The target is a MarR-family DNA-binding transcriptional regulator from Eubacteriales.

Target sequence: MNVNNSLSRRVGHITKCTQQHMDTALKPLELSSGSYPFILTLSDEEGINLEKLSRRIHVDKAMSTRTIQKLILLGYIKKLPDSKDQRACKLYLTDKAKEAVPVIRKALYDWIDQITVDIPEDKLEELYGMLDTILARAEEK

Starting antibody Fv, numbered sequentially along each chain: VH: QVQLVQSGAEVKKPGASVKVSCKAFGYTSDKYIIHWVRQAPGQGLEWVGWIAPSSGKTKYAQKFQGRVTMTRDTSISTAYMELSRLRSDDTAVYYCARLIGPGEPKALGVWGQGTMVTVSS VL: DIQMTQSPSSVSASVGDRVTIACRASQDVSYFLNWYQQRPGKAPQLLIYAADILQSGVPSRFSGSGSGTDFTLTINSLQPEDFATYYCQQGDSYPLTFGGGTKLEIK

Structure prediction before any mutation:
């Protein structure tokens, strides 16, 4: 196996291309590959604090703080005080963000359709299974 | 422009077999799995199974295992579903369909017009 | 197999009304829930996929919501052409399974 053509290189380049696509597709919403994951993560569980959100997205706290501040300014996220700890805040989606979620998700699906256009669907199912196995091993380490 | 066109209505006696065709137009047919879904008169929708034209691989709902056979002819972009040992409760409209795309979810975005299969003695 | 339960089985409503149709999966299907419209004598047509994404050409009066096990289709400002039967379908795992349908009758 050629290390320069390894799995890690392929996955990394696909990730970079995906980020570039999402930056372009979400520009009319003033969202980017750095910001949309915050909205999607909150759509799965609203009312979490910044630290929990940062851990789920795997982004450091300083970057997460800046991104959340921008998303608040754009009207996507709102903060409410935590009733159990007034120094802490819980994060919620606005109606604007809830309307954006299907747009974000569609952009991801359309991208996947584009980059897999020449691969038969049954082969894609096999590929996904192998990637899940690899991912499970990677997460153990 | 993307469409699936099915063979015409069939009338069969119990114990016979029926073979329905589904011809694909306007896209690269080898890429997309063809699903078969049936609907008895006045009833809901029931998934029968699928065939992958590229490999010939199939998956059938357990209810139909042993009675259904799906095949394809990639040279004419056509998939087939054959149901054997027909019973009166196999009377239904049989649809072929494909997903809107290879990504998730598994949403059937393109449907054939349906083929009525009537099983009566 | 994942069982899909739709309610109500039928609804009668007037033009301009808001109609809501519920769909429940027997287990978590994430966002992999699709909605179909079937007019009498016609094949089903995809209306909404991934719980809340409108298929191209579908009027904005249609909307979907939900995730996990509980999903809703809403039609705002019902039109005469919306007379049809509506089906939900989970796309998470095989076999693909459909709800029993909801017949919408325009008064």
């Amino acid at each position: 196996m050629n290390v320069n053509n390894s799995l890690s290189r392929r996955v990394g380049h696909i990730t970079k291309c995906t980020q570039q696509h999402m930056d372009t597709a979400l520009k009319p919403l003033e969202l980017s590959s750095g910001s949309y994951p915050f909205i999607l993560t909150l759509s799965d569980e609203e009312g979490i604090n910044l630290e929990k959100l940062s851990r789920r997205i795997h982004v450091d706290k300083a970057m997460s703080t800046r991104t959340i501040q921008k998303l608040i300014l754009l009207g996507y996220i709102k903060k409410l005080p935590d009733s159990k700890d007034q120094r802490a805040c819980k994060l919620y989606l606005t109606d604007k963000a809830k309307e954006a979620v299907p747009v974000i998700r569609k952009a991801l699906y359309d991208w996947i359709d584009q980059i897999t256009v020449d691969i038969p669907e049954d082969k894609l199912e096999e590929l996904y299974g192998m990637l899940d196995t690899i991912l499970a091993r990677a997460e153990e380490k | 422009q993307v469409q699936l066109v099915q063979s015409g209505a069939e009338v069969k006696k119990p114990g016979a077999s029926v073979k329905v065709s589904c011809k694909a137009f306007g896209y690269t047919s080898d890429k997309y799995i063809i699903h078969w879904v049936r609907q008895a008169p006045g009833q809901g929708l029931e998934w029968v199974g699928w065939i992958a034209p590229s490999s010939g691989k199939t998956k059938y709902a357990q209810k139909f295992q042993g009675r259904v056979t799906m095949t394809r002819d990639t040279s004419i972009s056509t998939a087939y579903m054959e149901l054997s040992r027909l019973r009166s409760d196999d009377t239904a409209v049989y649809y072929c369909a494909r997903l809107i795309g290879p990504g998730e979810p598994k949403a059937l975005g393109v449907w054939g017009q349906g083929t009525m299969v009537t099983v009566s003695s | 197999d994942i069982q899909m339960t739709q309610s109500p089985s039928s609804v009668s409503a007037s033009v301009g009304d808001r109609v809501t149709i519920a769909c429940r999966a027997s287990q978590d299907v994430s966002y992999f829930l699709n909605w179909y419209q079937q007019r009498p004598g016609k094949a089903p047509q995809l209306l909404i996929y991934a719980a809340d994404i409108l298929q191209s050409g579908v009027p904005s009066r249609f909307s979907g919501s939900g995730s996990g096990t509980d999903f809703t289709l809403t039609i705002n400002s019902l039109q005469p052409e919306d007379f049809a039967t509506y089906y939900c379908q989970q796309g998470d795992s095989y076999p693909l399974t459909f709800g029993g349908g909801t017949k919408l009758e325009i008064k």

All structures and binding outcomes described here are computed rather than measured.

Trial 1 makes the heavy-chain substitution I33M in CDR-H1, where Ile33 lies against target Glu121 and Asp122 and forms a backbone hydrogen bond to Glu121. For I33M, the predicted binding verdict is favorable, and the variant becomes the parent, the best design so far. Met33 makes the same contacts, so these do not explain the gain, although a flexible, unbranched side chain may fit them more comfortably.

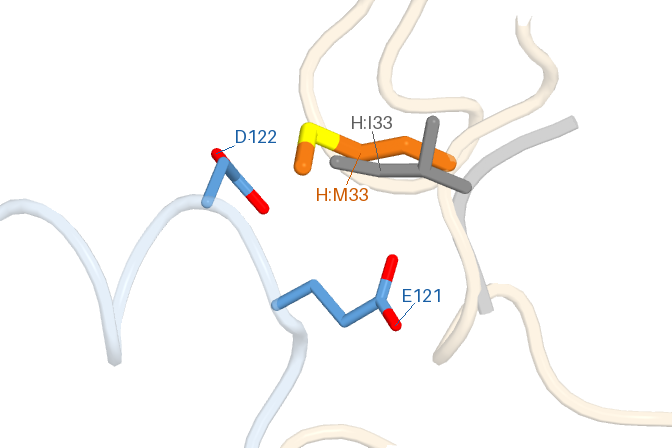
Heavy-chain I33M beside target Glu121 and Asp122, with the old side chain in gray, the new one in orange and target residues in blue. Dashes in these pictures mark polar contacts in a single prediction; the text follows the consensus of the predictions, so the two can differ.

Trial 2 introduces heavy-chain P102R in CDR-H3, where the proline rests on target Asp113 and Leu124. The result is improved predicted binding, and P102R is carried forward. The arginine touches target Asp113, Thr116 and Val117, hydrogen bonding through its backbone to Asp113 and through its side chain to the backbones of Thr116 and Ile119. Heavy-chain Lys31 meanwhile shifts from target Val117 to Asp118 and Pro120. The gain probably reflects hydrogen-bond donors that proline lacks.

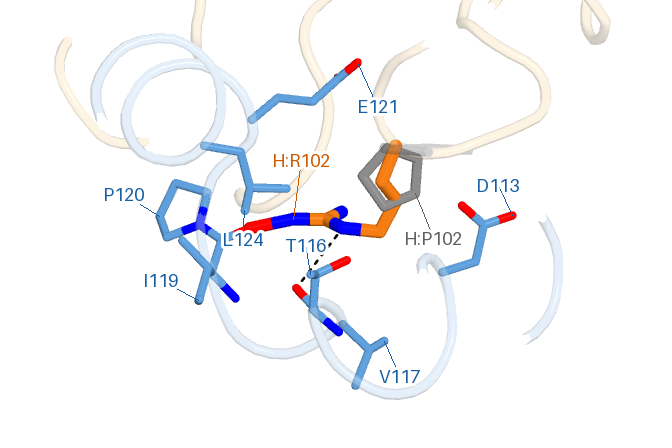
Heavy-chain P102R with target Asp113, Thr116, Val117, Ile119 and Leu124.

Trial 3 combines heavy-chain S54D in CDR-H2 with light-chain A50Y in CDR-L2. The serine touches target Pro120, while the alanine touches target Tyr109 and forms a backbone hydrogen bond to target Arg105. This variant's modelled binding is weaker than the parent's, and both substitutions are dropped. Heavy-chain Asp54 forms a salt bridge with target Lys123 but sits near the like-charged Asp122. Light-chain Tyr50 meets target Arg105 and Tyr109 without the hydrogen bond, and light-chain Ile53 loses contact with Tyr109. Repulsion, crowding or both could be responsible.

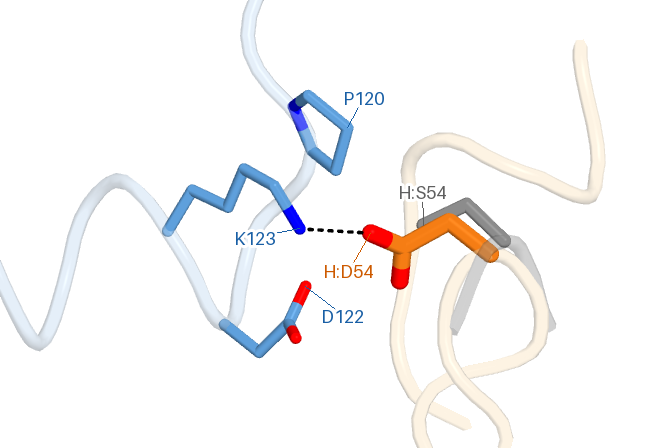
Heavy-chain S54D with target Pro120, Asp122 and Lys123.

Trial 4 tests light-chain Y31E in CDR-L1, where Tyr31 hydrogen bonds to target Asp44 and leans on target Arg105. The variant roughly keeps its predicted affinity, and the parent stands. Glu31 still touches Arg105 and now bonds to target Tyr109, apparently an even exchange of hydrogen bonds.

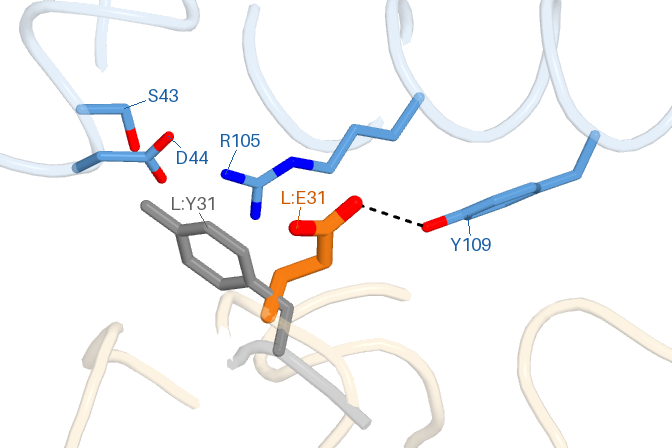
Light-chain Y31E with target Asp44, Arg105 and Tyr109.

Trial 5 makes heavy-chain M33V, replacing the methionine that contacts target Glu121 and Asp122. Per the model, binding moves downward, so Met33 stays. Val33 retains the Glu121 contacts but no longer reaches Asp122. Although heavy-chain Trp50 now touches that aspartate, valine seems too short to fill the site.

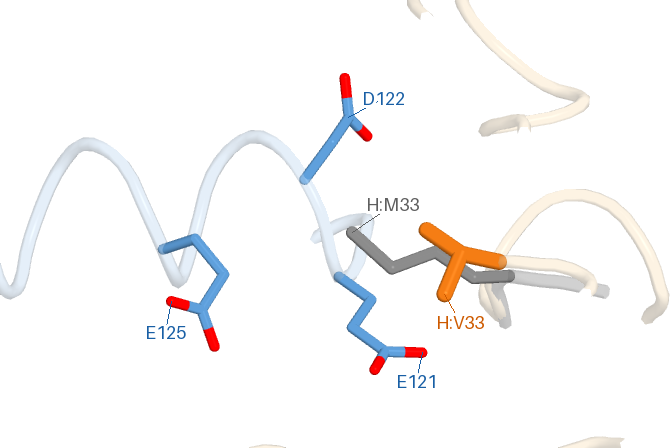
Heavy-chain M33V with target Glu121, Asp122 and Glu125.

Trial 6 makes heavy-chain M33L, again replacing the methionine on target Glu121 and Asp122. With M33L, the modelled complex seems about as tightly bound, and the parent is unchanged. Leu33 preserves both contacts, and heavy-chain Trp50 again touches Asp122. Together, the four residues tried suggest a preference for adequate length without branching at the β-carbon.

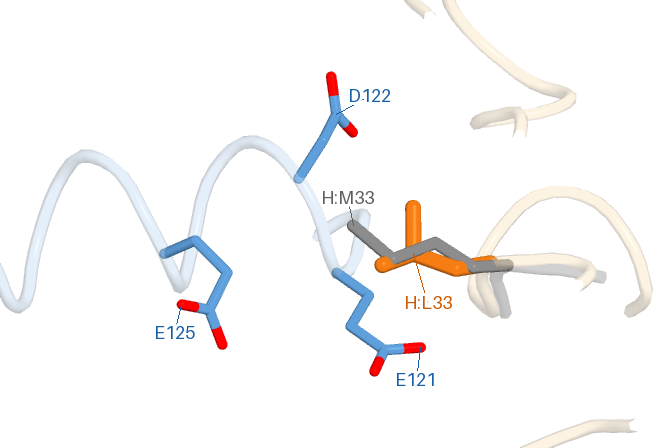
Heavy-chain M33L with target Glu121, Asp122 and Glu125.

Trial 7 introduces light-chain I53L in CDR-L2, where Ile53 nestles against target Pro102, Arg105, Lys106 and Tyr109. The computed binding verdict is unfavorable, and Ile53 is retained. Leu53 loses the Arg105 contact while keeping the others. Because the two side chains are isomers, shape probably matters here beyond hydrophobicity alone.

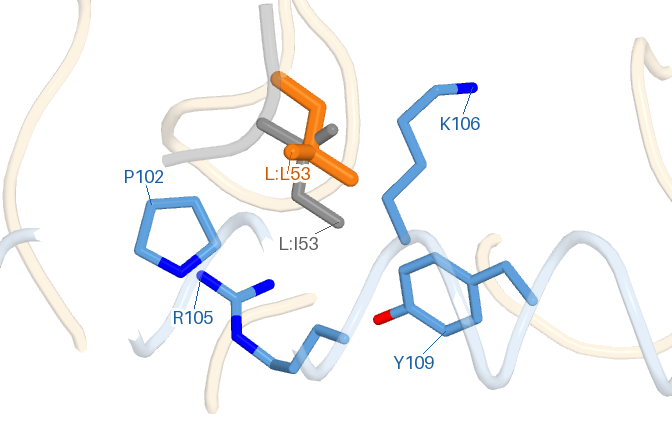
Light-chain I53L with target Pro102, Arg105, Lys106 and Tyr109.

Trial 8 pairs light-chain Y31E with light-chain D52S in CDR-L2. Tyr31 contacts target Asp44 and Arg105, while Asp52 touches target Pro102 and forms a salt bridge with Arg105. The net result is improved predicted binding, and both substitutions enter the parent. Ser52 only grazes the target, whereas Glu31 takes over the salt bridge and hydrogen bonds to target Tyr109. Since Y31E alone is neutral, removing Asp52 may free target Arg105 to pair with the glutamate. D52S is not tested alone, so its independent effect is unknown.

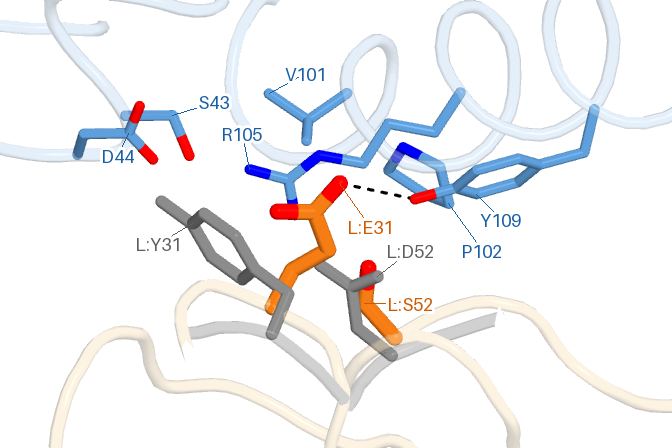
Light-chain Y31E and D52S with target Asp44, Pro102, Arg105 and Tyr109.

Trial 9 combines heavy-chain S55A in CDR-H2 with heavy-chain R102I. Ser55 hydrogen bonds to target Asp122, and Arg102 to target Asp113, Thr116 and Ile119. This variant's predicted binding is weaker than the parent's, and it is set aside. Ala55 has no lasting contact, and Ile102 merely rests against target Val117 and Glu121. Lost hydrogen bonds are the likely cause, despite a new one from heavy-chain Ser54 to target Asp122, but the two substitutions' effects cannot be separated.

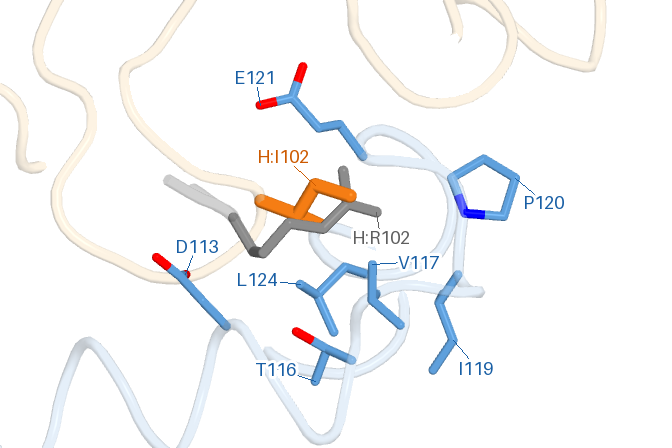
Heavy-chain R102I with target Asp113, Thr116, Val117, Ile119 and Glu121.

Trial 10 makes heavy-chain G103F and E104P in CDR-H3. The glycine only brushes target Glu121 and Glu125, as the glutamate does target Tyr109. The variant is expected to keep about the same affinity and is not adopted. Phe103 lies against target Tyr109, Ile112 and Asp113, and Pro104 also meets Tyr109. This added packing may be offset as light-chain Ala50 leaves Tyr109 and light-chain Glu31 approaches the like-charged target Asp44.

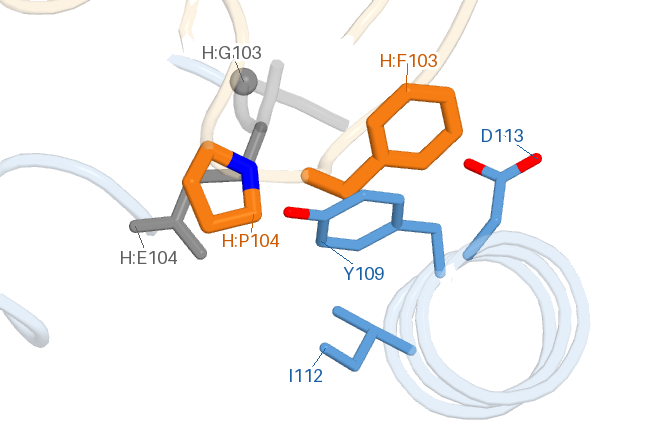
Heavy-chain G103F and E104P with target Tyr109, Ile112 and Asp113, the old binder superimposed on the new pose.

Trial 11 tests heavy-chain Y32V in CDR-H1, where Tyr32 makes only marginal contact with target Glu121. Per the model, binding moves neither up nor down, and Tyr32 stays. Val32 sits against Glu121, which also gains a salt bridge with heavy-chain Arg102, but heavy-chain Lys31 loses its hydrogen bond to target Asp118. These changes plausibly cancel.

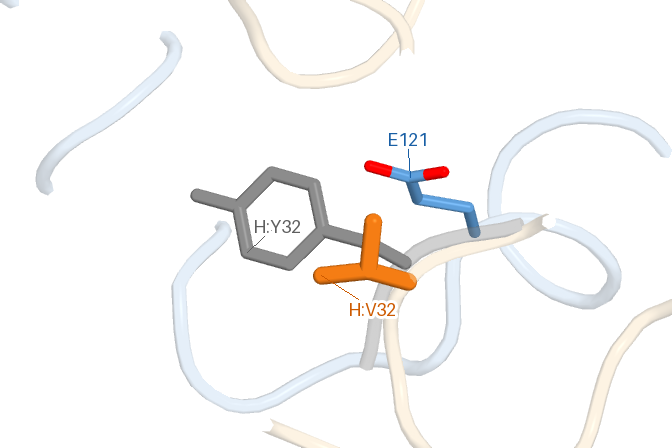
Heavy-chain Y32V with target Glu121.

Trial 12 introduces heavy-chain K31I in CDR-H1. Lys31 touches target Asp118 and Pro120 and hydrogen bonds to the target backbone at Asp118 and Glu121. With K31I, the predicted complex seems just as tightly bound, and the parent is retained. Ile31 loses Asp118 but keeps Pro120 and the backbone-to-backbone bond with Glu121, suggesting that the lysine's amino group is dispensable.

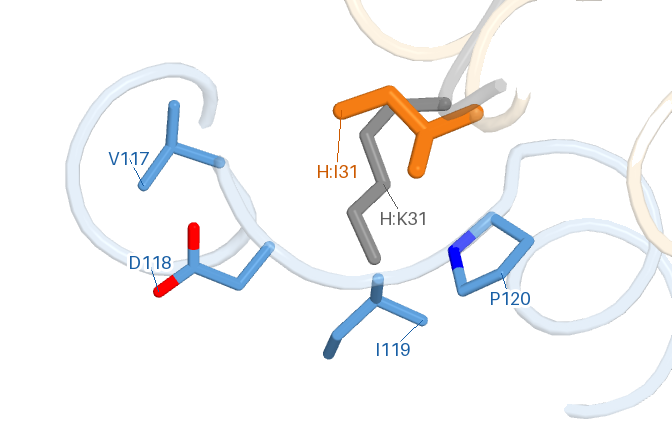
Heavy-chain K31I with target Val117, Asp118, Ile119 and Pro120.

Trial 13 makes light-chain E31D, replacing the glutamate that forms a salt bridge with target Arg105 and a hydrogen bond with target Tyr109. The predicted binding verdict is unfavorable, so Glu31 remains. Asp31 makes the same contacts, which leaves the decline unexplained, though its shorter side chain may reach them with poorer geometry.

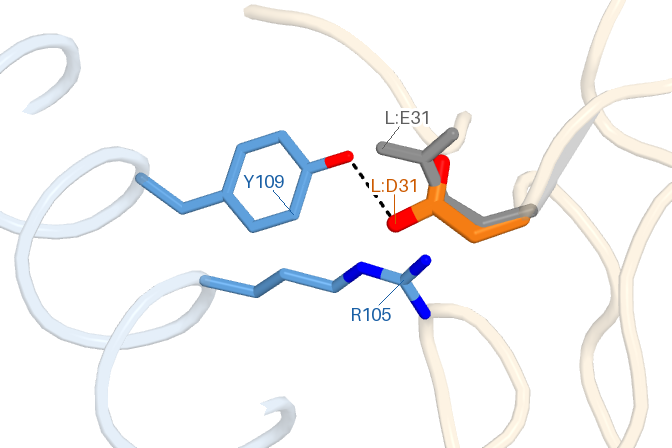
Light-chain E31D with target Arg105 and Tyr109.

Trial 14 tests heavy-chain S54K, replacing the serine beside target Pro120. On balance, computed binding is unaffected, and Ser54 is kept. Lys54 scarcely reaches Pro120, suggesting that this contact contributes little.

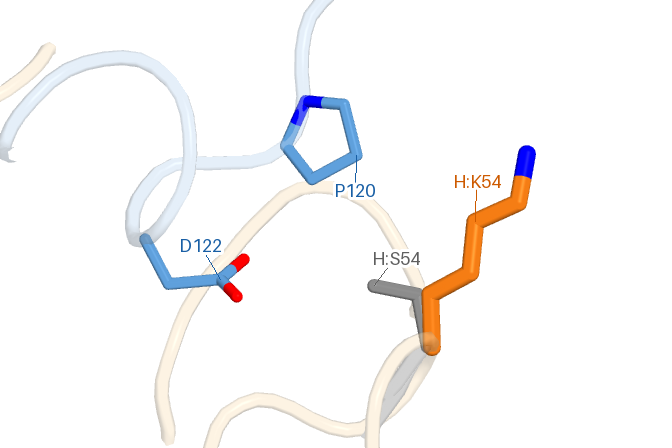
Heavy-chain S54K with target Pro120 and Asp122.

The best design overall is that of trial 8, which carries heavy-chain I33M and P102R and light-chain Y31E and D52S. It is predicted to bind far better than the starting design, and its interface is modelled with confidence.

Final sequence: VH: QVQLVQSGAEVKKPGASVKVSCKAFGYTSDKYMIHWVRQAPGQGLEWVGWIAPSSGKTKYAQKFQGRVTMTRDTSISTAYMELSRLRSDDTAVYYCARLIGRGEPKALGVWGQGTMVTVSS VL: DIQMTQSPSSVSASVGDRVTIACRASQDVSEFLNWYQQRPGKAPQLLIYAASILQSGVPSRFSGSGSGTDFTLTINSLQPEDFATYYCQQGDSYPLTFGGGTKLEIK

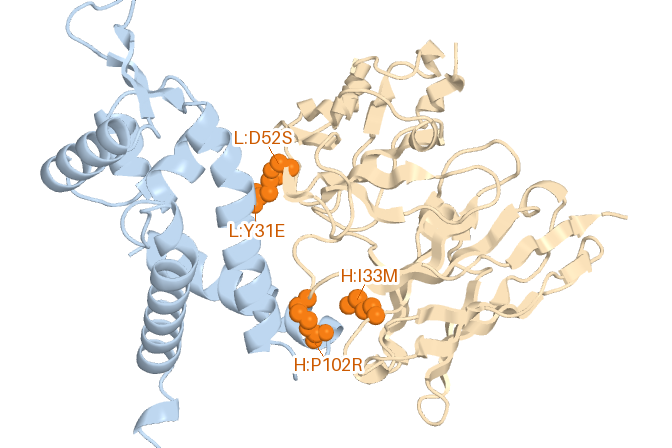
The final complex, with the target in pale blue, the binder in pale orange and side chains that differ from the start as orange spheres.

The predictions favor a binder that engages two neighboring parts of the target. Along the largely acidic stretch from Asp113 to Glu126, they favor arginine at heavy-chain position 102, donating hydrogen bonds to the target backbone, and methionine or leucine at heavy-chain position 33. Heavy-chain Ser55, Lys57 and Lys106 add polar contacts with target Asp122, Glu126 and Glu125, respectively, although none is tested alone. Around target Arg105 and Tyr109, they favor light-chain Ile53 for packing and light-chain Glu31 for a salt bridge, accompanied by Ser52. Heavy-chain positions 31, 32, 54, 103 and 104 tolerate some change. The predictions argue against β-branched residues at heavy-chain position 33, proline at heavy-chain position 102, and even the conservative light-chain substitutions I53L and E31D. They also disfavor combining heavy-chain S54D with light-chain A50Y, or removing the hydrogen bonds of heavy-chain Ser55 and Arg102 together.